# A nanobody against a ThuA-like domain: chemistry at the interface

The site on this bacterial ThuA-like domain-containing protein poses a mixed chemical problem. Hydrophobic side chains on its helices lie among lysines and acidic residues, so a binder has to cover nonpolar surface while accommodating charges of both signs. All structures and binding effects described here are computed, and none has been measured.

Target sequence: MKIKLLLLTVVLGLNSVFANPSAKKRILVYTKNGKGYVHKNIPFSVEAWKKIGEANNLIVDVSDDPAVMNTENLAKYSCLVFSNTCNDIFDTEEQKQALVDYIHRGGAFVGVHSASDSEKDWPWYAAMVGGKFKRHPAFQPFEIKVINKNHPATSMLGETWKKEDECYYMNEFNPNNQVLLAADMRTVKDSEKEVYPGRTFGDYLPLAWCHEFEGGRVFYTALGHDSKDYVDPVFVQHLTGGLLWALGENSKESHSKKKSKK

Starting nanobody (VHH): QVQLQESGGGLVQAGGSLRLSCAASGSTSSIDVMGWYRQAPGKEREFVAAILKSGDSDYADSVKGRFTISRDNAKNTVYLQMNSLKPEDTAVYYCAVFTFRGGPTEYWGQGTQVTVSS

Computed backbone of the complex, before any changes:
């Protein structure tokens, strides 16, 4: 009957046509900083990303040159990782458009820490990241509530996470964000907390999230100010989980797993 | 599968200096990051300094300008030169190395006591 033929056709067509079992996925770690502050953590973050790639059978390219942001080059990458980028990180409108086109084609994005303080005059970028850095209080320990424990970026955590970091306050928070981690603001020392941004986020300020944006998967974490974070197994597992989620590795059974059998 | 041996701790007067050493042995080919942590009585272990194979390094704010981390990649040995020591530097100092083979893994030394008298 017609239903039986449709089932067989769909199953065979999905499993056989799109496999390329010999090709490794490739990611681009982008570290450009415009004029202003440049985080000392960048070399440590690059080392962590290279090792995450090795552990997960990914090829890792690293660049701080905006010229890599072109359609032909970006087509090589399954994910772009903006690791501690800051300020103006593109030289031309064509480079910005290449990023837009990449996301529209289903490209994945990972943003870490000051990546939310990049391209401050570009509303599309803030919407894509899911927020725009405004300010932080002094570097300090605070409690983080794990909002969604059923996610690769949080599966290594309990109910809470005590972490020493910069607690980033965001403007332009995207309401479609799926919040993963939030600061318990009752544990954050900040003399200006009640004045600006005030009680915009209440007791739980989003620090890490994911969303699907205009065709692409986007993971962002505000954490990671200190170079020591990039050798902390818990933080490295948080980054790894975010990357694997963005790549769809939890749901992509036909690409990587069948490669090892062939 | 990595063993760490610290040396160089001891008692010193405030304003003095000490040099810590830590030699790694065993499966050392995958060591990319070496560092120092410390733990004072009743406190959590805290970061002091770390250094990449490239020589890029970073420090906790409390020790910047006073402590210098270095490494000898051929000997798989990391050093901590501690100058202008203060009583608040009193702690057990731990060597740590970090590998990412099969995911992130950390190895710790047994620690060496540093005591700074006022």
């Amino acid at each position: 009957m017609k239903i039986k033929l449709l089932l067989l056709t769909v199953v065979l067509g999905l499993n056989s046509v799109f496999a390329n079992p010999s090709a490794k996925k490739r990611i681009l770690v982008y570290t450009k900083n415009g004029k202003g502050y440049v985080h000392k953590n960048i070399p440590f973050s690059v080392e962590a990303w290279k090792k995450i790639g090795e552990a997960n059978n990914l090829i890792v390219d690293v660049s701080d040159d905006p010229a890599v942001m072109n359609t032909e080059n970006l087509a090589k990458y399954s994910c772009l990782v903006f690791s501690n980028t800051c300020n103006d990180i593109f030289d031309t409108e064509e480079q910005k458009q290449a990023l837009v086109d990449y996301i529209h084609r289903g490209g994945a994005f990972v943003g870490v820490h000051s990546a939310s303080d990049s391209e401050k005059d570009w509303p599309w970028y803030a919407a894509m990241v899911g927020g725009k850095f405004k300010r932080h209080p002094a570097f300090q320990p605070f409690e983080i509530k794990v909002i969604n424990k059923n996610h690769p970026a949080t599966s290594m955590l309990g109910e809470t996470w005590k972490k020493e970091d910069e607690c980033y306050y965001m403007n332009e928070f995207n309401p479609n964000n799926q919040v993963l981690l939030a600061a318990d603001m009752r544990t954050v020392k900040d003399s200006e907390k009640e004045v600006y941004p005030g009680r915009t986020f209440g007791d739980y300020l989003p620090l890490a999230w994911c969303h699907e944006f205009e065709g692409g998967r986007v993971f962002y974490t505000a954490l990671g100010h200190d170079s020591k974070d990039y050798v902390d197994p818990v933080f490295v597992q948080h980054l790894t989980g975010g990357l694997l989620w963005a790549l769809g590795e939890n749901s992509k059974e036909s690409h990587s797993k069948k490669k090892s059998k062939k | 599968q990595v063993q760490l041996q610290e040396s160089g701790g001891g008692l010193v007067q405030a304003g003095g200096s000490l040099r810590l050493s830590c030699a790694a042995s065993g499966s050392t080919s995958s060591i990319d990051v070496m560092g120092w942590y410390r733990q004072a009585p009743g406190k959590e272990r805290e970061f002091v300094a770390a250094i990449l194979k490239s020589g890029d390094s970073d420090y906790a704010d409390s020790v910047k300008g006073r402590f210098t981390i270095s490494r000898d990649n051929a000997k798989n040995t990391v050093y901590l030169q501690m100058n202008s020591l203060k009583p608040e530097d009193t702690a057990v100092y731990y060597c740590a190395v970090f590998t990412f083979r099969g995911g992130p893994t950390e190895y710790w030394g047994q620690g060496t006591q540093v005591t700074v008298s006022s």

Residues are numbered sequentially along each chain, without an antibody numbering scheme. Each mutant is made from, and compared with, the best design so far, called the parent sequence.

## CDR2 and its neighbors

The first mutant is D56L/D58E/F98Y. In the parent, CDR2 residue Asp56 rests on target Pro43, Asp58 lies against target Phe44 and hydrogen-bonds to Ser227, and Phe98 in CDR3 covers target Val231. Relative to the parent sequence, predicted binding deteriorates sharply. No reliable bound structure emerges, and the three mutations cannot be judged separately.

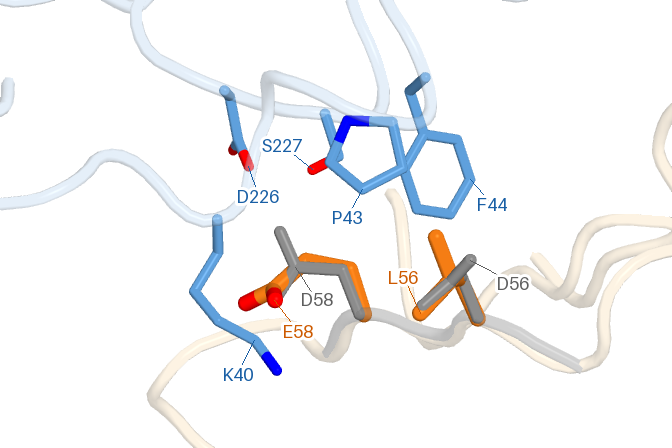
D58E and D56L laid onto the parent's pose, with old side chains gray, new ones orange, and target Lys40, Pro43, Phe44, Asp226 and Ser227 blue. Only one of the repeated predictions is pictured each time, with dashes for its possible hydrogen bonds; some don't hold up in repeat predictions, and the text doesn't count them.

L52I alters a CDR2 leucine that sits against target Pro43, Phe44 and Glu47. As long as it is included, the binder is expected to fall far short of the parent. Its placement becomes uncertain. Isoleucine is as hydrophobic as leucine but branches nearer the backbone, which suggests that shape matters here.

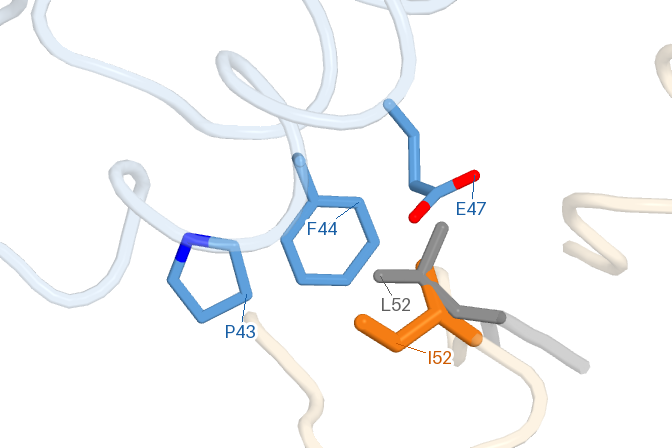
L52I beside target Pro43, Phe44 and Glu47.

I51F enlarges the neighboring binder residue, which only grazes target Phe44. This mutant is predicted to perform much worse than the parent and has no dependable pose. So light a contact does not explain the loss, though a bulky ring might disturb the nanobody's own packing beneath CDR2.

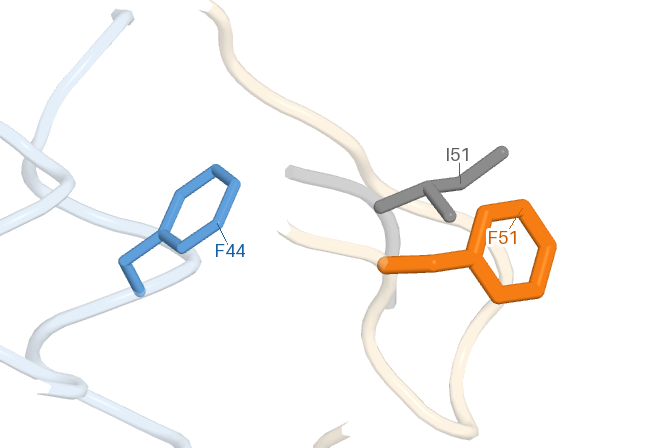
I51F near target Phe44.

D32S/L52D/F100W touches all three CDRs. Binder Asp32 forms a salt bridge with target Lys51, Leu52 covers the Pro43 patch, and Phe100 lies on target Lys51 and Val236. The combination makes for a much weaker predicted binder, with no trustworthy complex. Losing the salt bridge, placing an acid near target Glu47 and enlarging the ring could each contribute.

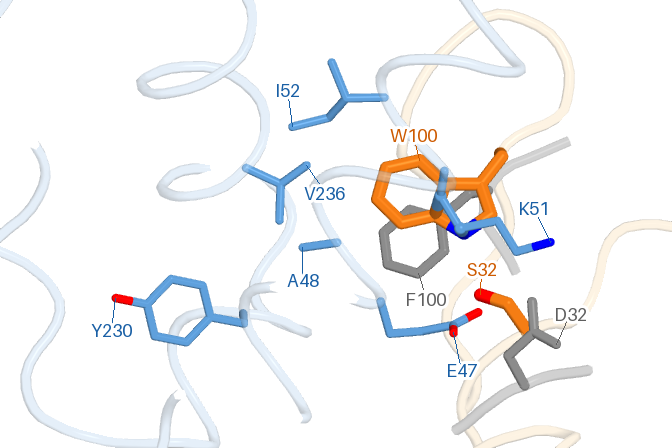
F100W and D32S among target Glu47, Ala48, Lys51, Ile52, Tyr230 and Val236.

D56G removes the side chain that rests on target Pro43. If it is made, the prediction is for far poorer binding. The model settles on no clear pose. Glycine may loosen the loop, but the contacts alone leave the cause open.

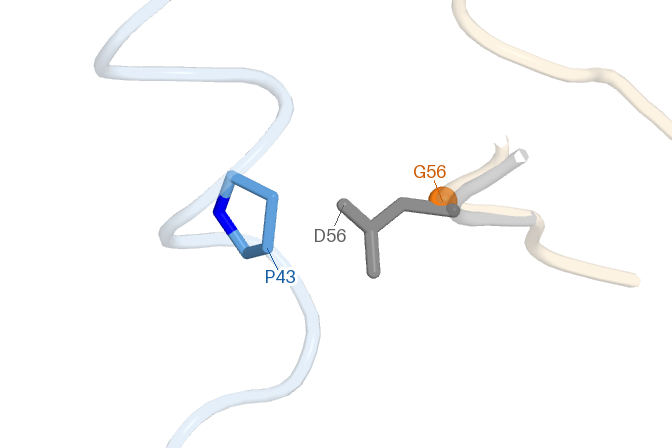
D56G next to target Pro43.

## CDR3 beside target Lys51

F100Y adds a hydroxyl to the ring lying on target Lys51 and Val236. Relative to the parent, predicted binding improves. Tyr100 keeps both contacts, reaches target Ala48 and hydrogen-bonds to the backbone of target Tyr230. The hydroxyl probably anchors a ring that already fits, and F100Y is carried forward in the new parent sequence.

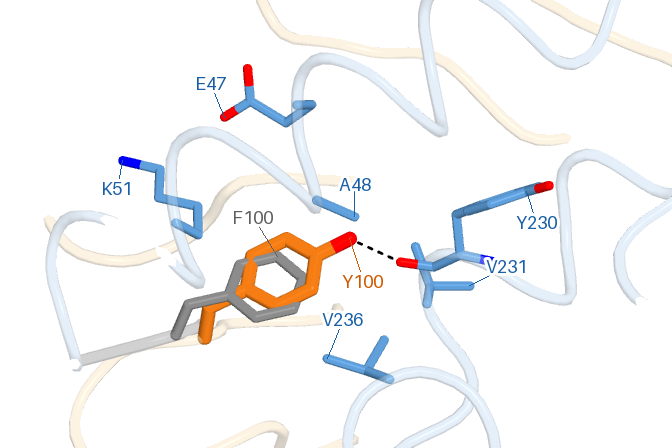
F100Y among target Glu47, Ala48, Lys51, Tyr230, Val231 and Val236.

Y100D replaces that ring, with its packing and backbone hydrogen bond, by a short acid. With it, the binder is expected to underperform the parent. Asp100 touches only target Lys51, while binder Pro104 loses target Pro233 and Val236, and Glu106 also leaves Pro233. The ring appears to seat the rest of CDR3, which a charge complementary to the lysine does not achieve.

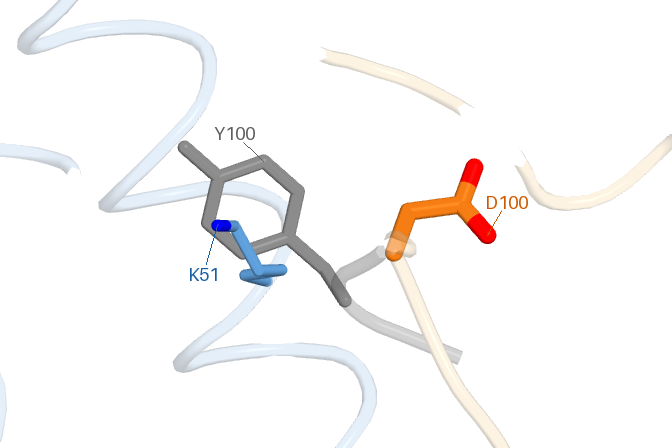
Y100D near target Lys51, with the parent laid onto the mutant's pose.

## Around target Pro43 and Phe44

D58S shortens the binder aspartate that contacts target Phe44 and hydrogen-bonds to Ser227, close to the like charge of Asp226. The mutant is predicted to perform far worse than the parent, and no convincing pose is found. Aspartate's reach and hydrogen bond seem to be worth more than relief from that repulsion.

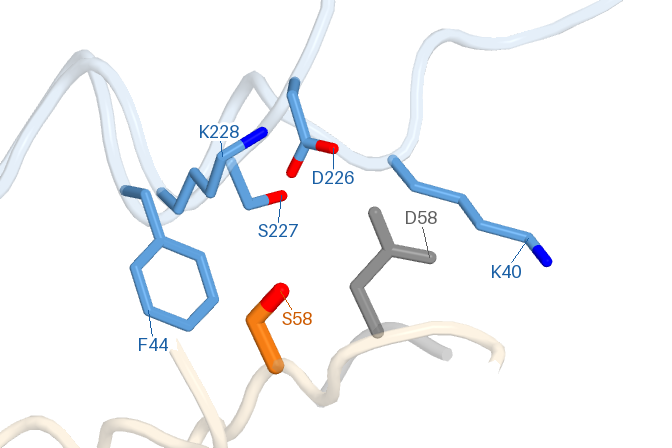
D58S among target Lys40, Phe44, Asp226, Ser227 and Lys228.

D56L, now on its own, puts a hydrophobic side chain where aspartate meets target Pro43. It makes for a far weaker binder in the prediction, without a well-defined complex. Leucine would seem a reasonable partner for proline, and the contacts do not explain the result.

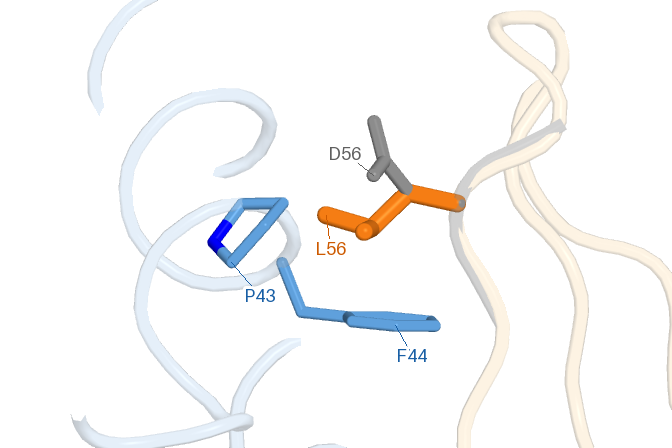
D56L laid onto the parent's pose, beside target Pro43 and Phe44.

V33F/D56N/Y100V changes CDR1 residue Val33, which touches target Phe44 and Val231, along with Asp56 on target Pro43 and the hydrogen-bonded Tyr100. If these mutations are made, computed binding is much poorer. No credible pose remains. Valine cannot supply the tyrosine's hydroxyl and Phe33 may crowd the interface, but neither effect is isolated.

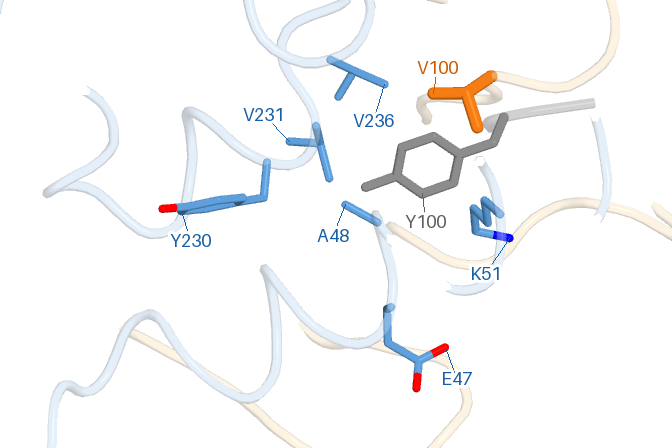
Y100V among target Glu47, Ala48, Lys51, Tyr230, Val231 and Val236.

L52H brings a polar ring to the leucine's place on target Pro43, Phe44 and Glu47. Predicted binding deteriorates steeply from the parent's, and the binder's position is again unresolved. Together with L52I, this suggests that the patch needs both leucine's shape and its nonpolar surface.

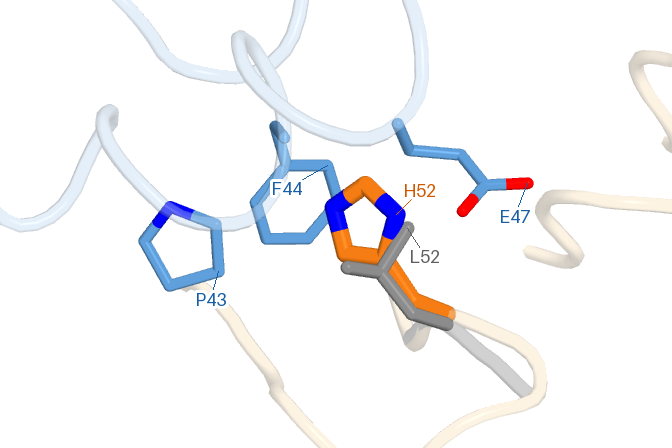
L52H laid onto the parent's pose, against target Pro43, Phe44 and Glu47.

## The Pro233 and Pro43 edges of the site

In S30G/D56S/E106R, CDR1 residue Ser30 has no persistent target contact, Asp56 rests on target Pro43, and CDR3 residue Glu106 lies on target Pro233 near the like charge of Asp232. With these mutations, the binder is expected to outbind the parent by a wide margin.

Gly30 still makes no lasting contact, and Ser56 only brushes target Pro43 and Phe44. Arg106 stays on Pro233 and hydrogen-bonds to the backbone of target Val231. Binder Phe98 gains target Asp232 and Val236, and Pro104 gains target Gln237. Reversing the charge plausibly lets CDR3 settle closer, although this mutant alone cannot assign the credit. All three mutations enter the parent sequence.

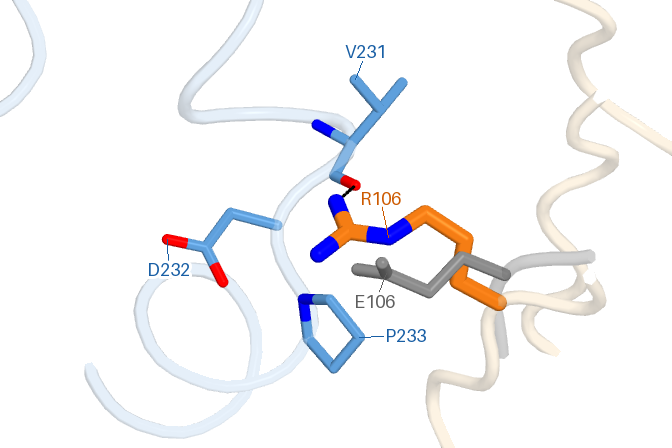
E106R beside target Val231, Asp232 and Pro233.

S56F puts a large ring in place of the serine that skims target Pro43 and Phe44. The mutant is predicted to perform on par with the parent, which keeps Ser56. Phe56 packs against both residues, while binder Lys64 comes near the like charge of target Lys40 and may offset the gain. Since the glycine and leucine mutants were made in earlier backgrounds, no simple size rule follows for this position.

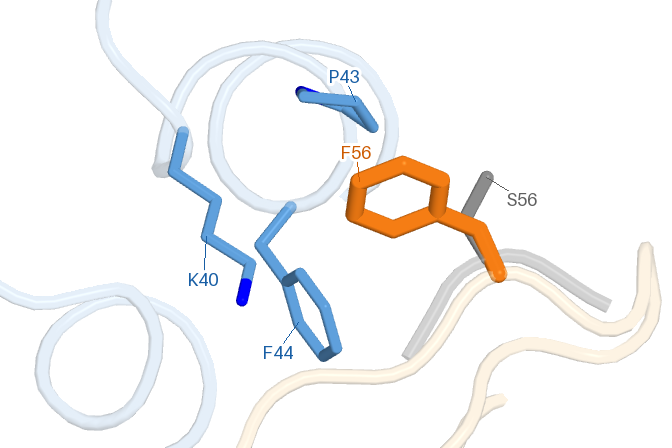
S56F near target Lys40, Pro43 and Phe44.

R106E restores the acid in place of the arginine that lies on target Pro233 and bonds to the Val231 backbone. It makes for a much worse predicted binder. The hydrogen bond disappears, Glu106 scarcely reaches Pro233, and binder Phe98 loses target Asp232, Pro233 and Val236. This single reversal shows that Arg106 matters greatly in the model, probably by donating a hydrogen bond where glutamate is repelled by Asp232.

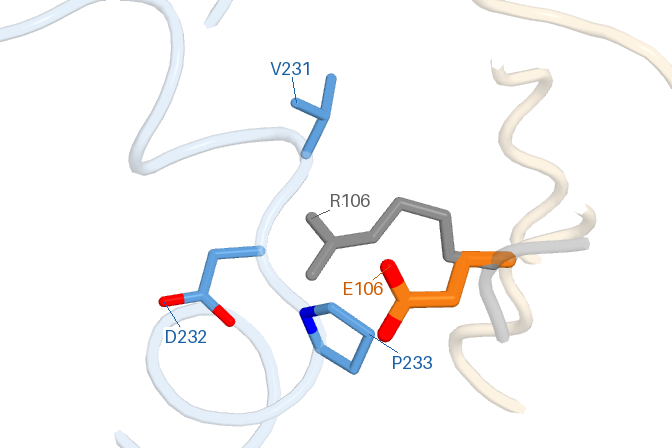
R106E beside target Val231, Asp232 and Pro233.

S56D/Y100F/R106E reverts the serine near target Pro43 and both CDR3 residues that bond to the target backbone, leaving only Gly30 different from the start. If it is made, binding is predicted to be far poorer than the parent's. Asp56 rests on Pro43, both hydrogen bonds vanish, Phe100 no longer reaches target Ala48, and Phe98 sheds the same contacts as with R106E alone. Gly30 evidently cannot sustain the gain by itself.

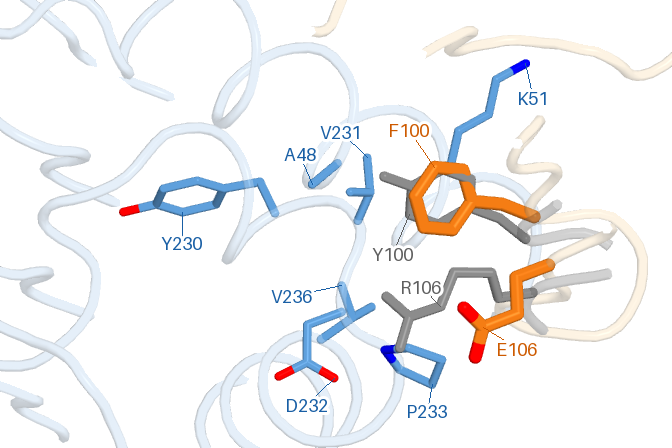
Y100F and R106E among target Ala48, Lys51, Tyr230, Val231, Asp232, Pro233 and Val236.

D58W/P104F/R106W introduces aromatic side chains. Binder Asp58 contacts target Lys40, Phe44 and Ser227, Pro104 fits against target Pro233, Val236 and Gln237, and Arg106 holds the Val231 backbone. Relative to the parent, predicted binding deteriorates severely, with no reliable pose. Crowding, lost hydrogen bonds and an altered CDR3 conformation are all possible causes.

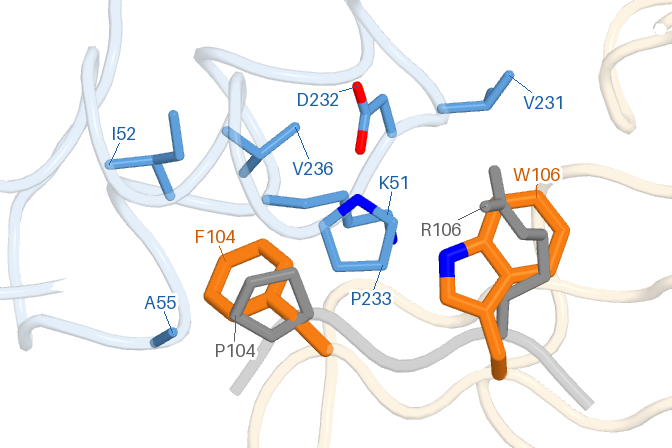
P104F and R106W laid onto the parent's pose, near target Lys51, Ile52, Ala55, Val231, Asp232, Pro233 and Val236.

## What the target asks of a binder

The best design carries S30G/D56S/F100Y/E106R. It is predicted to bind far better than the start, through a confidently modelled interface.

Final sequence: QVQLQESGGGLVQAGGSLRLSCAASGSTSGIDVMGWYRQAPGKEREFVAAILKSGSSDYADSVKGRFTISRDNAKNTVYLQMNSLKPEDTAVYYCAVFTYRGGPTRYWGQGTQVTVSS

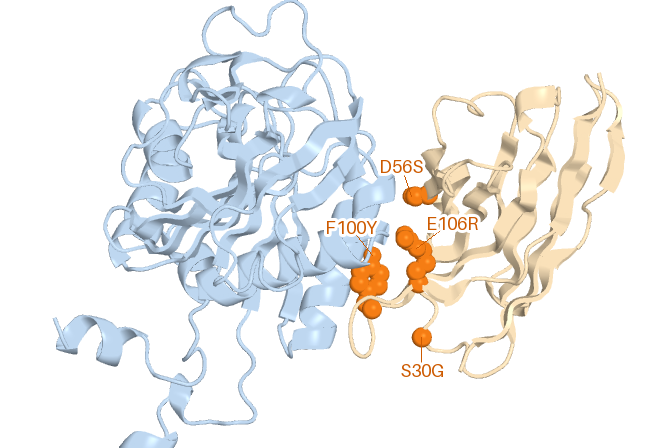
The whole final complex, with the target pale blue, the binder pale orange and the side chains that differ from the start as orange spheres.

The predictions favor a CDR3 that combines nonpolar packing with hydrogen bonds to the target backbone. Binder position 100 is best served by tyrosine, with its ring on target Ala48, Lys51 and Val236 and its hydroxyl available to the Tyr230 backbone. Position 106 favors arginine, bonded to the Val231 backbone near acidic Asp232. Alongside them, binder Phe98 and Pro104 cover the surface around target Pro233 and Val236.

In CDR2, the predictions favor leucine at 52 on target Pro43 and Phe44, and aspartate at 58 bonded to target Ser227. Position 56 accepts serine or phenylalanine in the Arg106 background. The design also retains binder Asp32 paired with target Lys51, Val33 on target Val231, Ala50 on target Phe44 and framework Phe47 on target Lys228, though none is tested singly.

The changes to avoid in the binder, as modelled, are an acid at 100 or 106, isoleucine or histidine at 52, phenylalanine at 51 and serine at 58. Glycine and leucine at 56 also call for caution.